Student: The target is an IrrE N-terminal-like domain-containing protein from a Gammaproteobacteria bacterium: MSFYLQVPDLVEYCRTELKIPDTTLISIEYEDLSDEGVKGWAIDSAEDGEYDIEIDRNLGQEETLMTVCHEMVHVSQMYHGKEIDEEEAVEKEKILLDGFNQFQAYQYELNV

The starting nanobody, numbered sequentially along its chain, is: EVQLVESGGGLVQAGGSLRLSCVASGIDISSNSMAWYRQPPGNERDWVATILKVLTLYADSVKGRFTVSRDNAKNTLYLQMNSLEPEDTATYYCWDLYNSIWGQGTLVTVSS

Predicted structure:
């Protein structure tokens, strides 16, 4: 089953934690980035309040979700007018994903 | 500017209890997800617990023994640690997810 189905919920979790309002447009695309040497990147779109995230479609499940978290940190940095800080993104990506996975497990237990 | 200051650590016998405090300034702790982490001697920092707006999540190793709470009037995060074990020996840090800010840590030593 496609783990890409988790990505919208992960994006919403990251918005809450990183204070990115739901009125900010975030587009996620899956592209072959193997020749670019990156797992993903975030781009400040030419339109105000819009951001594009590209994720390497060759990544496995965990690395895809981790890279989404990583790029969401960069969206938050850009949204809040901060300098891009790769160290912050690396620091937060695992914490965000682990928190998301535990939050999803908690919600599942409540519904079962 | 955001600052987090932990306190309440010390030496305690196995089976004992401690309450750690994390006093925040420059931030309203009710607005952010806050967490406790710990770093055992010679090891990496481990997640202990996270407090969100509506729920608190705990690592399996501390469930039922540790409780996180907030006192919004004092802008303070607490970690109540009961039934302490030697494996709980660590420096304990509070952490503000959004600001990516750590406190200085407070050492807890649990003797057998």
């Amino acid at each position: 089953m496609s783990f890409y189905l988790q990505v919208p919920d992960l994006v919403e979790y990251c918005r809450t934690e990183l204070k990115i309002p739901d009125t900010t447009l975030i587009s996620i695309e899956y592209e072959d980035l193997s020749d670019e040497g990156v797992k993903g990147w975030a781009i400040d779109s030419a339109e105000d309040g819009e951001y594009d995230i590209e994720i390497d479609r060759n990544l496995g499940q965990e690395e895809t979700l981790m890279t989404v978290c990583h790029e969401m940190v960069h969206v938050s940095q850009m949204y809040h007018g901060k300098e891009i800080d790769e160290e912050e993104a690396v620091e937060k990506e695992k914490i965000l994903l682990d928190g998301f996975n535990q939050f999803q497990a908690y919600q599942y237990e409540l519904n079962v | 500017e955001v600052q987090l200051v932990e306190s309440g650590g010390g030496l305690v016998q196995a089976g004992g209890s401690l309450r750690l405090s994390c006093v925040a300034s420059g931030i309203d702790i009710s607005s952010n997800s806050m967490a406790w982490y710990r770093q055992p001697p010679g090891n990496e920092r481990d997640w202990v617990a996270t407090i969100l707006k509506v729920l608190t999540l705990y690592a399996d190793s501390v469930k039922g023994r540790f409780t996180v709470s907030r006192d919004n009037a004092k802008n303070t995060l607490y970690l109540q640690m009961n039934s302490l074990e030697p494996e709980d020996t660590a420096t304990y840090y509070c952490w503000d997810l959004y600001n990516s800010i750590w406190g200085q840590g407070t050492l807890v030593t649990v003797s057998s």

Tutor: All structures and outcomes here are computed, and none has been confirmed by experiment.

Student: What does N32S do? Asn32, in the binder's CDR1, hydrogen bonds to the target's Lys19.

Tutor: The mutant is predicted to bind more weakly, and its position on the target becomes uncertain. Serine is also polar, but may be too short to reach the lysine. The starting sequence remains the working design.

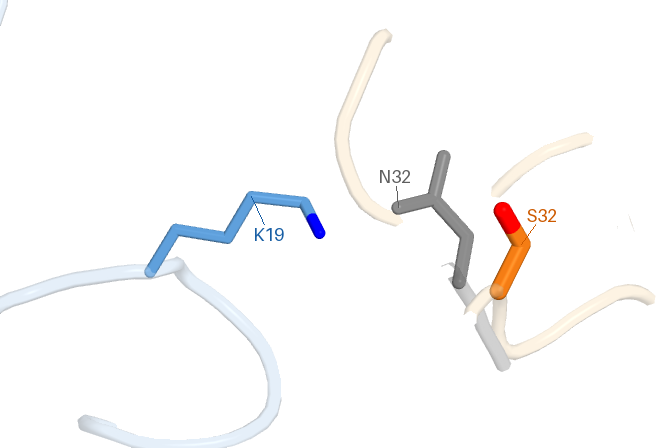
N32S beside target Lys19, with the old side chain gray, the new one orange and target residues blue, as in all the close-ups. Throughout, dashed lines are the polar contacts of just the one model drawn; only those that persist from model to model count as bonds in the text.

Student: And Y98D, in CDR3? Tyr98 rests against the target's Leu18, Lys19 and His80, hydrogen bonds to His80, and makes a backbone hydrogen bond to Lys92.

Tutor: The modelled interface deteriorates, with no reliable placement for the binder, so Tyr98 stays. Aspartate might seem suited to the nearby lysines, but it probably cannot replace the ring's broad contact surface.

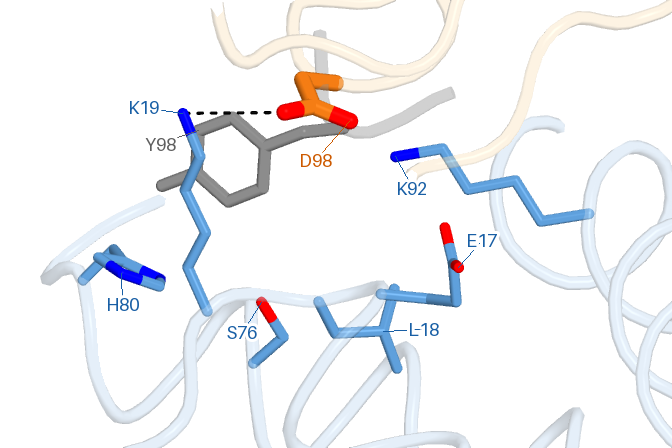
Y98D among target Leu18, Lys19, His80 and Lys92.

Student: L55G removes a CDR2 side chain that lies against the target's Phe103 and Tyr106. What follows?

Tutor: This one comes out ahead in the prediction and becomes the working design. Gly55 has no lasting contact with the target, so the contacts don't explain the gain. Glycine may let the loop bend more comfortably.

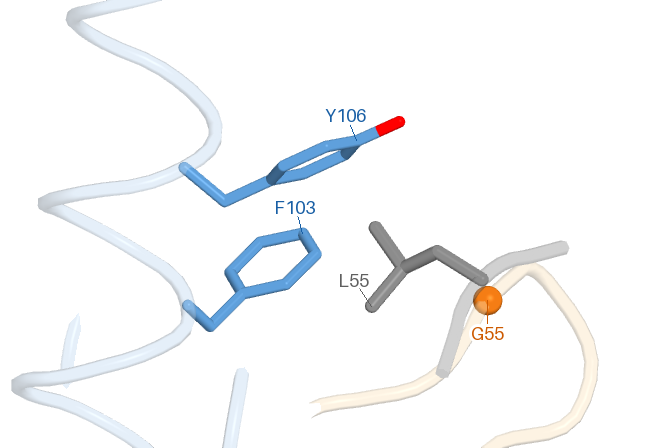
L55G near target Phe103 and Tyr106.

Student: What about Y98E? The tyrosine still lies against target Leu18, Lys19 and His80, with its backbone bonded to Lys92.

Tutor: The modelled interaction gets much weaker, and the substitution is dropped. No dependable binding arrangement emerges. Glutamate reaches further than aspartate, but it too puts a charge where an aromatic ring appears to be needed.

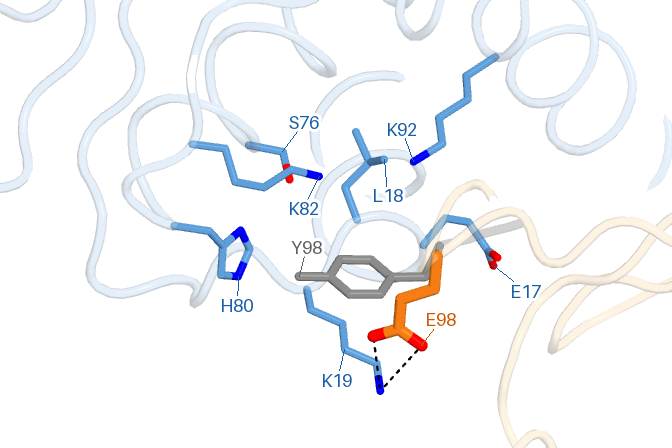
Y98E with target Leu18, Lys19, His80 and Lys92.

Student: Ser31 in CDR1 only grazes the target's Lys19. How does S31D fare?

Tutor: Predicted binding is essentially unchanged, so the working design keeps serine. Asp31 also just brushes Lys19. Opposite charges need suitable geometry to pair, and this position seems not to offer it.

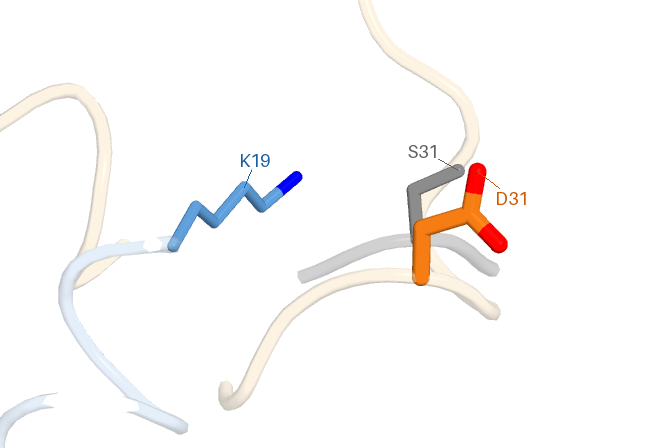
S31D near target Lys19.

Student: In CDR3, Ser100 touches the target's Glu88 and hydrogen bonds to Glu91. What happens with S100R?

Tutor: It falls far behind in the prediction and is set aside. The binder has no clear placement. Although the glutamates would complement arginine's charge, there may be too little room for so long a side chain.

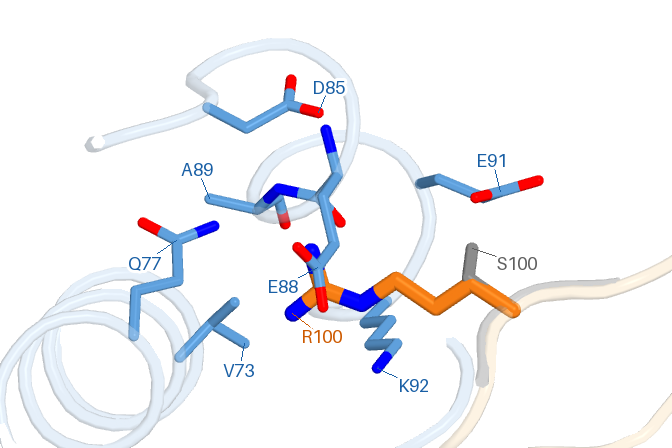
S100R laid onto the earlier design's pose, near target Glu88, Glu91 and Lys92.

Student: Ile29 in CDR1 has no consistent contact with the target. Does I29D change anything?

Tutor: The modelled interface improves, and Asp29 joins the working design. It forms a salt bridge with target Lys19, the likely source of the gain, since an idle hydrophobic side chain gives way to a charge partner. Binder Leu52 also picks up contacts with target Gly99 and Gln102, and binder Lys53 with Thr16.

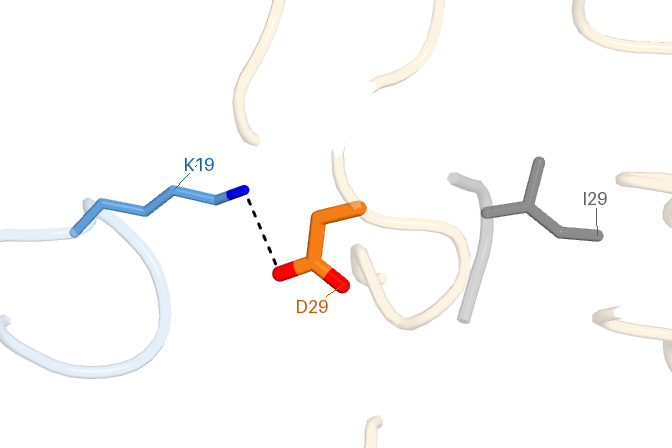
I29D beside target Lys19, with the old binder laid onto the new pose.

Student: Ser33, in the same loop, hydrogen bonds to the target's Glu17. How about S33R?

Tutor: The mutant is predicted to bind far more weakly, so Ser33 stays. The model cannot settle on how the proteins meet. Arginine could pair with glutamate in principle, but it probably overfills a space that suits a small hydroxyl.

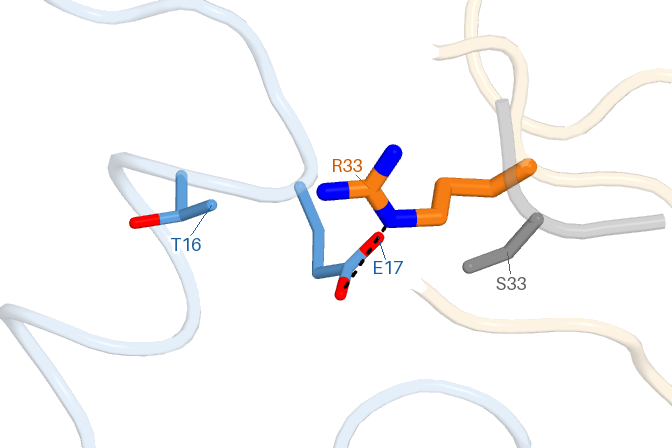
S33R near target Thr16 and Glu17.

Student: W95F shrinks a CDR3 ring that lies against target Glu91, Lys92 and Ile95. What is the result?

Tutor: The modelled interaction gets weaker, and tryptophan is retained. Of those partners, Phe95 keeps only Ile95. Contacts shift elsewhere too: binder Ser100 gains a hydrogen bond to target Glu91, while Leu52 loses touch with target Gly99 and Gln102. The larger ring probably spans this stretch of helix better.

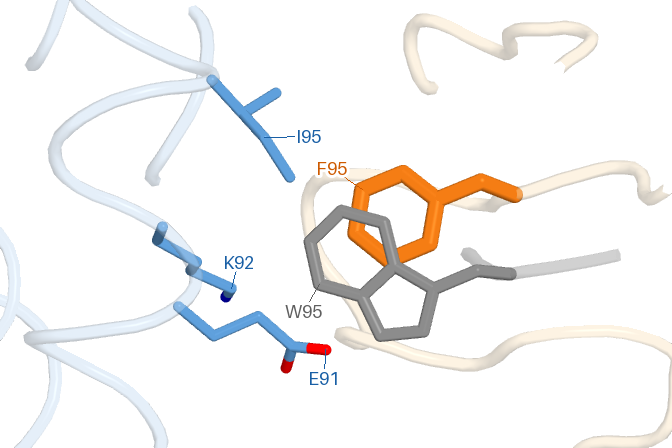
W95F against target Glu91, Lys92 and Ile95.

Student: What if Asn32, with its hydrogen bond to target Lys19, is changed by N32I?

Tutor: The modelled interface deteriorates sharply, so asparagine stays. Ile32 touches Lys19 but cannot hydrogen bond through its side chain, and binder Ser100 loses a bond to target Glu88. Taken with the serine mutant, this suggests the position needs both polarity and reach.

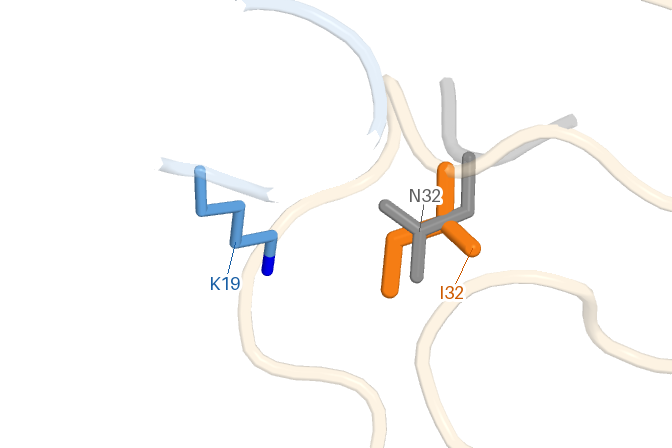
N32I beside target Lys19.

Student: What does Y98E do now that Asp29 is present? Tyr98 contacts target Leu18 and Lys19, and hydrogen bonds to His80 and, through its backbone, Lys92.

Tutor: Again it comes out far behind in the prediction and is discarded. The binder's placement is unreliable, so the added salt bridge apparently cannot make up for losing the ring.

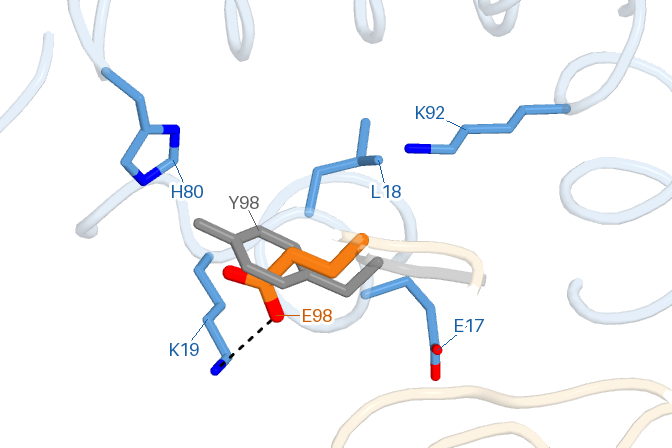
Y98E among target Glu17, Leu18, Lys19, His80 and Lys92.

Student: Val54 in CDR2 sits against the target's Phe103. How does V54L compare?

Tutor: It is predicted to bind more weakly, and valine is kept. Leu54 still meets Phe103, and binder Thr56 gains a backbone hydrogen bond to target Gln102. However, Leu52 loses its contact with Gln102, and Ser100 its bond to target Glu88. The longer side chain may nudge the binder out of position.

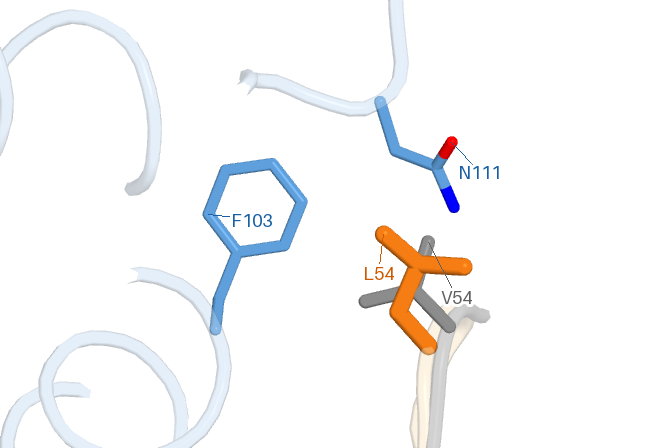
V54L near target Phe103 and Asn111.

Student: Leu52, also in CDR2, touches target Gly99 and Gln102. What comes of L52Y?

Tutor: The modelled interaction gets much stronger, and Tyr52 enters the working design. It lies against target Ile95 and Gly99 and hydrogen bonds to the backbone of both. Glycine leaves the helix surface open, which probably makes room for the ring and lets the hydroxyl reach the main chain. Binder Val54 also gains a backbone hydrogen bond to target Gln102, and framework Trp47 now meets target Ile95.

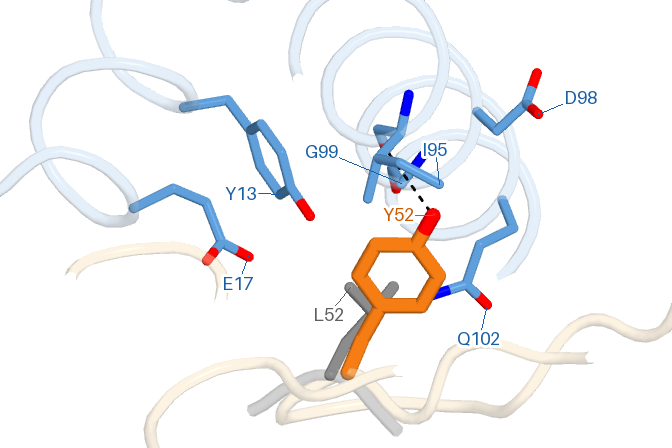
L52Y with target Ile95, Asp98, Gly99 and Gln102.

Student: Ser33 still hydrogen bonds to target Glu17. What does a ring do there, with S33W?

Tutor: The mutant lands far behind in the prediction, without a trustworthy binding arrangement, and is not kept. Tryptophan removes the hydroxyl and, like arginine, is probably too bulky.

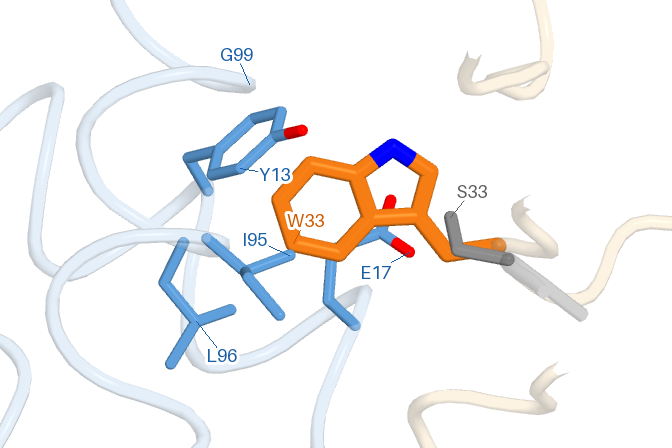
S33W among target Tyr13, Glu17, Ile95, Leu96 and Gly99.

Student: Thr50 in CDR2 makes only glancing contact with the target's Ile95. And T50I?

Tutor: Predicted binding is much weaker, so threonine remains. Ile50 does settle against Ile95, but binder Trp47 loses that contact, Tyr52 loses its bond to the target's Gly99 backbone, and the backbone bond to target Gln102 passes from Val54 to Thr56. The new hydrophobic contact seems to displace better ones around it.

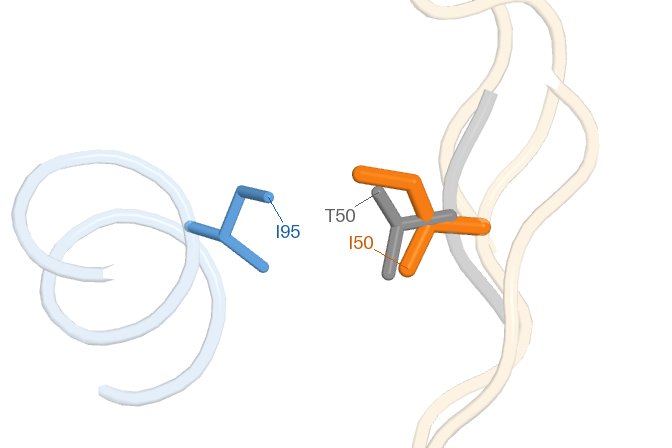
T50I beside target Ile95.

Student: Ser100 now rests against target Glu88 and hydrogen bonds to it and to Lys92. What is the effect of S100G?

Tutor: The modelled interaction stays about level, and the working design keeps serine. Gly100 only skims Lys92, while binder Leu97 trades a contact with target Leu96 for one with Lys92. The serine's hydrogen bonds apparently add little net benefit. Given the arginine result, small size may matter more.

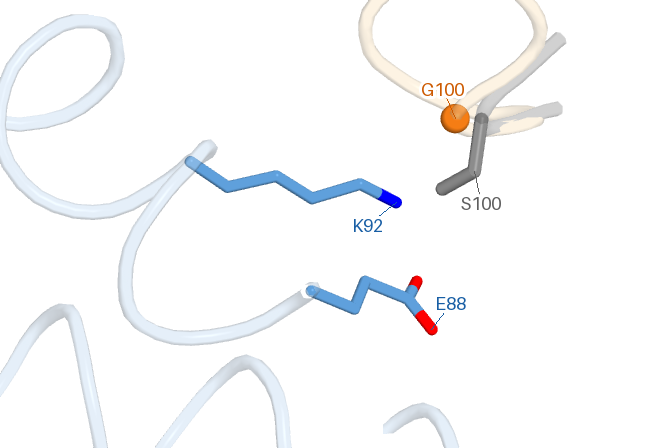
S100G near target Glu88 and Lys92.

Student: How does Y52D turn out? Tyr52 covers target Ile95 and Gly99 and bonds to their backbone.

Tutor: The modelled interface deteriorates badly, so tyrosine stays. Asp52 hydrogen bonds to target Tyr13, but gives up the ring's contacts and sits near the target's Glu17, where like charges probably repel. Binder Val54 also loses its backbone bond to target Gln102.

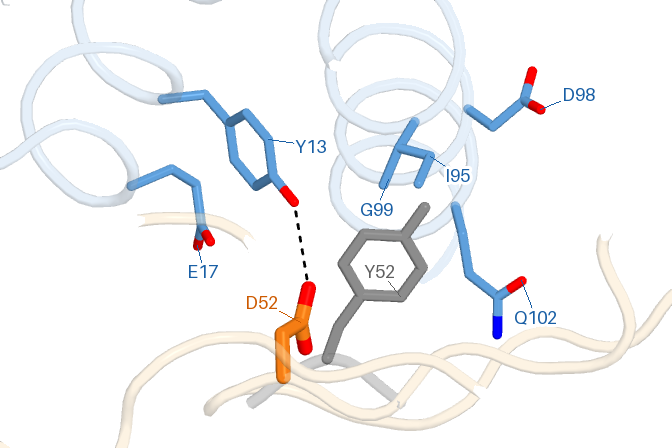
Y52D with target Tyr13, Glu17, Ile95 and Gly99.

Student: S33A removes just the hydroxyl that bonds to target Glu17. What happens?

Tutor: The mutant is predicted to bind more weakly and is not carried forward. Ala33 hardly reaches Glu17, binder Asn32 loses its bond to target Lys19, and Val54 leaves target Phe103. Since alanine adds no bulk, the hydroxyl itself appears to matter.

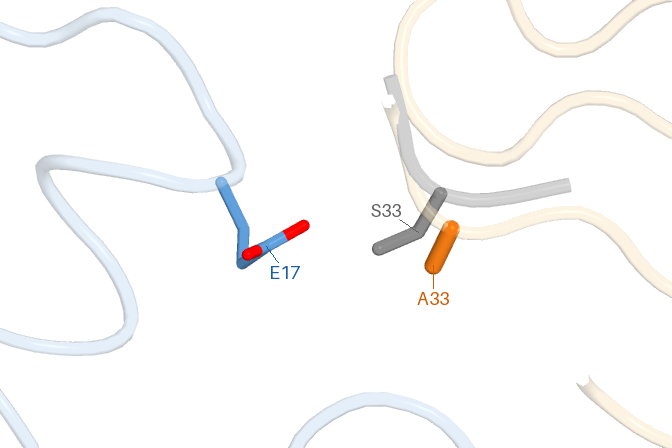
S33A beside target Glu17.

Student: Which design is best overall?

Tutor: The one combining I29D, L52Y and L55G. It is predicted to bind far more tightly than the start, and its interface is modelled with confidence: EVQLVESGGGLVQAGGSLRLSCVASGIDDSSNSMAWYRQPPGNERDWVATIYKVGTLYADSVKGRFTVSRDNAKNTLYLQMNSLEPEDTATYYCWDLYNSIWGQGTLVTVSS

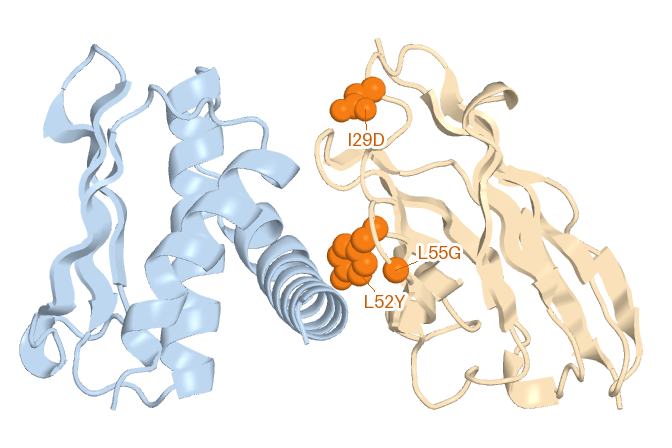
The final complex, with the target pale blue, the binder pale orange and side chains that differ from the start as orange spheres.

Student: So what does this target want from a binder?

Tutor: The predictions favor aromatic side chains at three binder positions: Tyr52 against the target helix at Ile95 and Gly99, Trp95 across target Glu91, Lys92 and Ile95, and Tyr98 by target Leu18, Lys19 and His80. In CDR1 they favor well-placed polar groups, with Asp29 and Asn32 engaging target Lys19 and Ser33 bonding to Glu17. Compact residues do best among those tried elsewhere: threonine at binder position 50, valine at 54, glycine at 55, and serine or glycine at 100.

They argue against acids at binder positions 52 and 98, a smaller ring at 95, bulk at 33 or 100, larger hydrophobic residues at 50 or 54, and losing the hydrogen bonds at 32 and 33. An opposite charge nearby is not enough by itself, as the side chain also seems to need the right size and direction to meet it.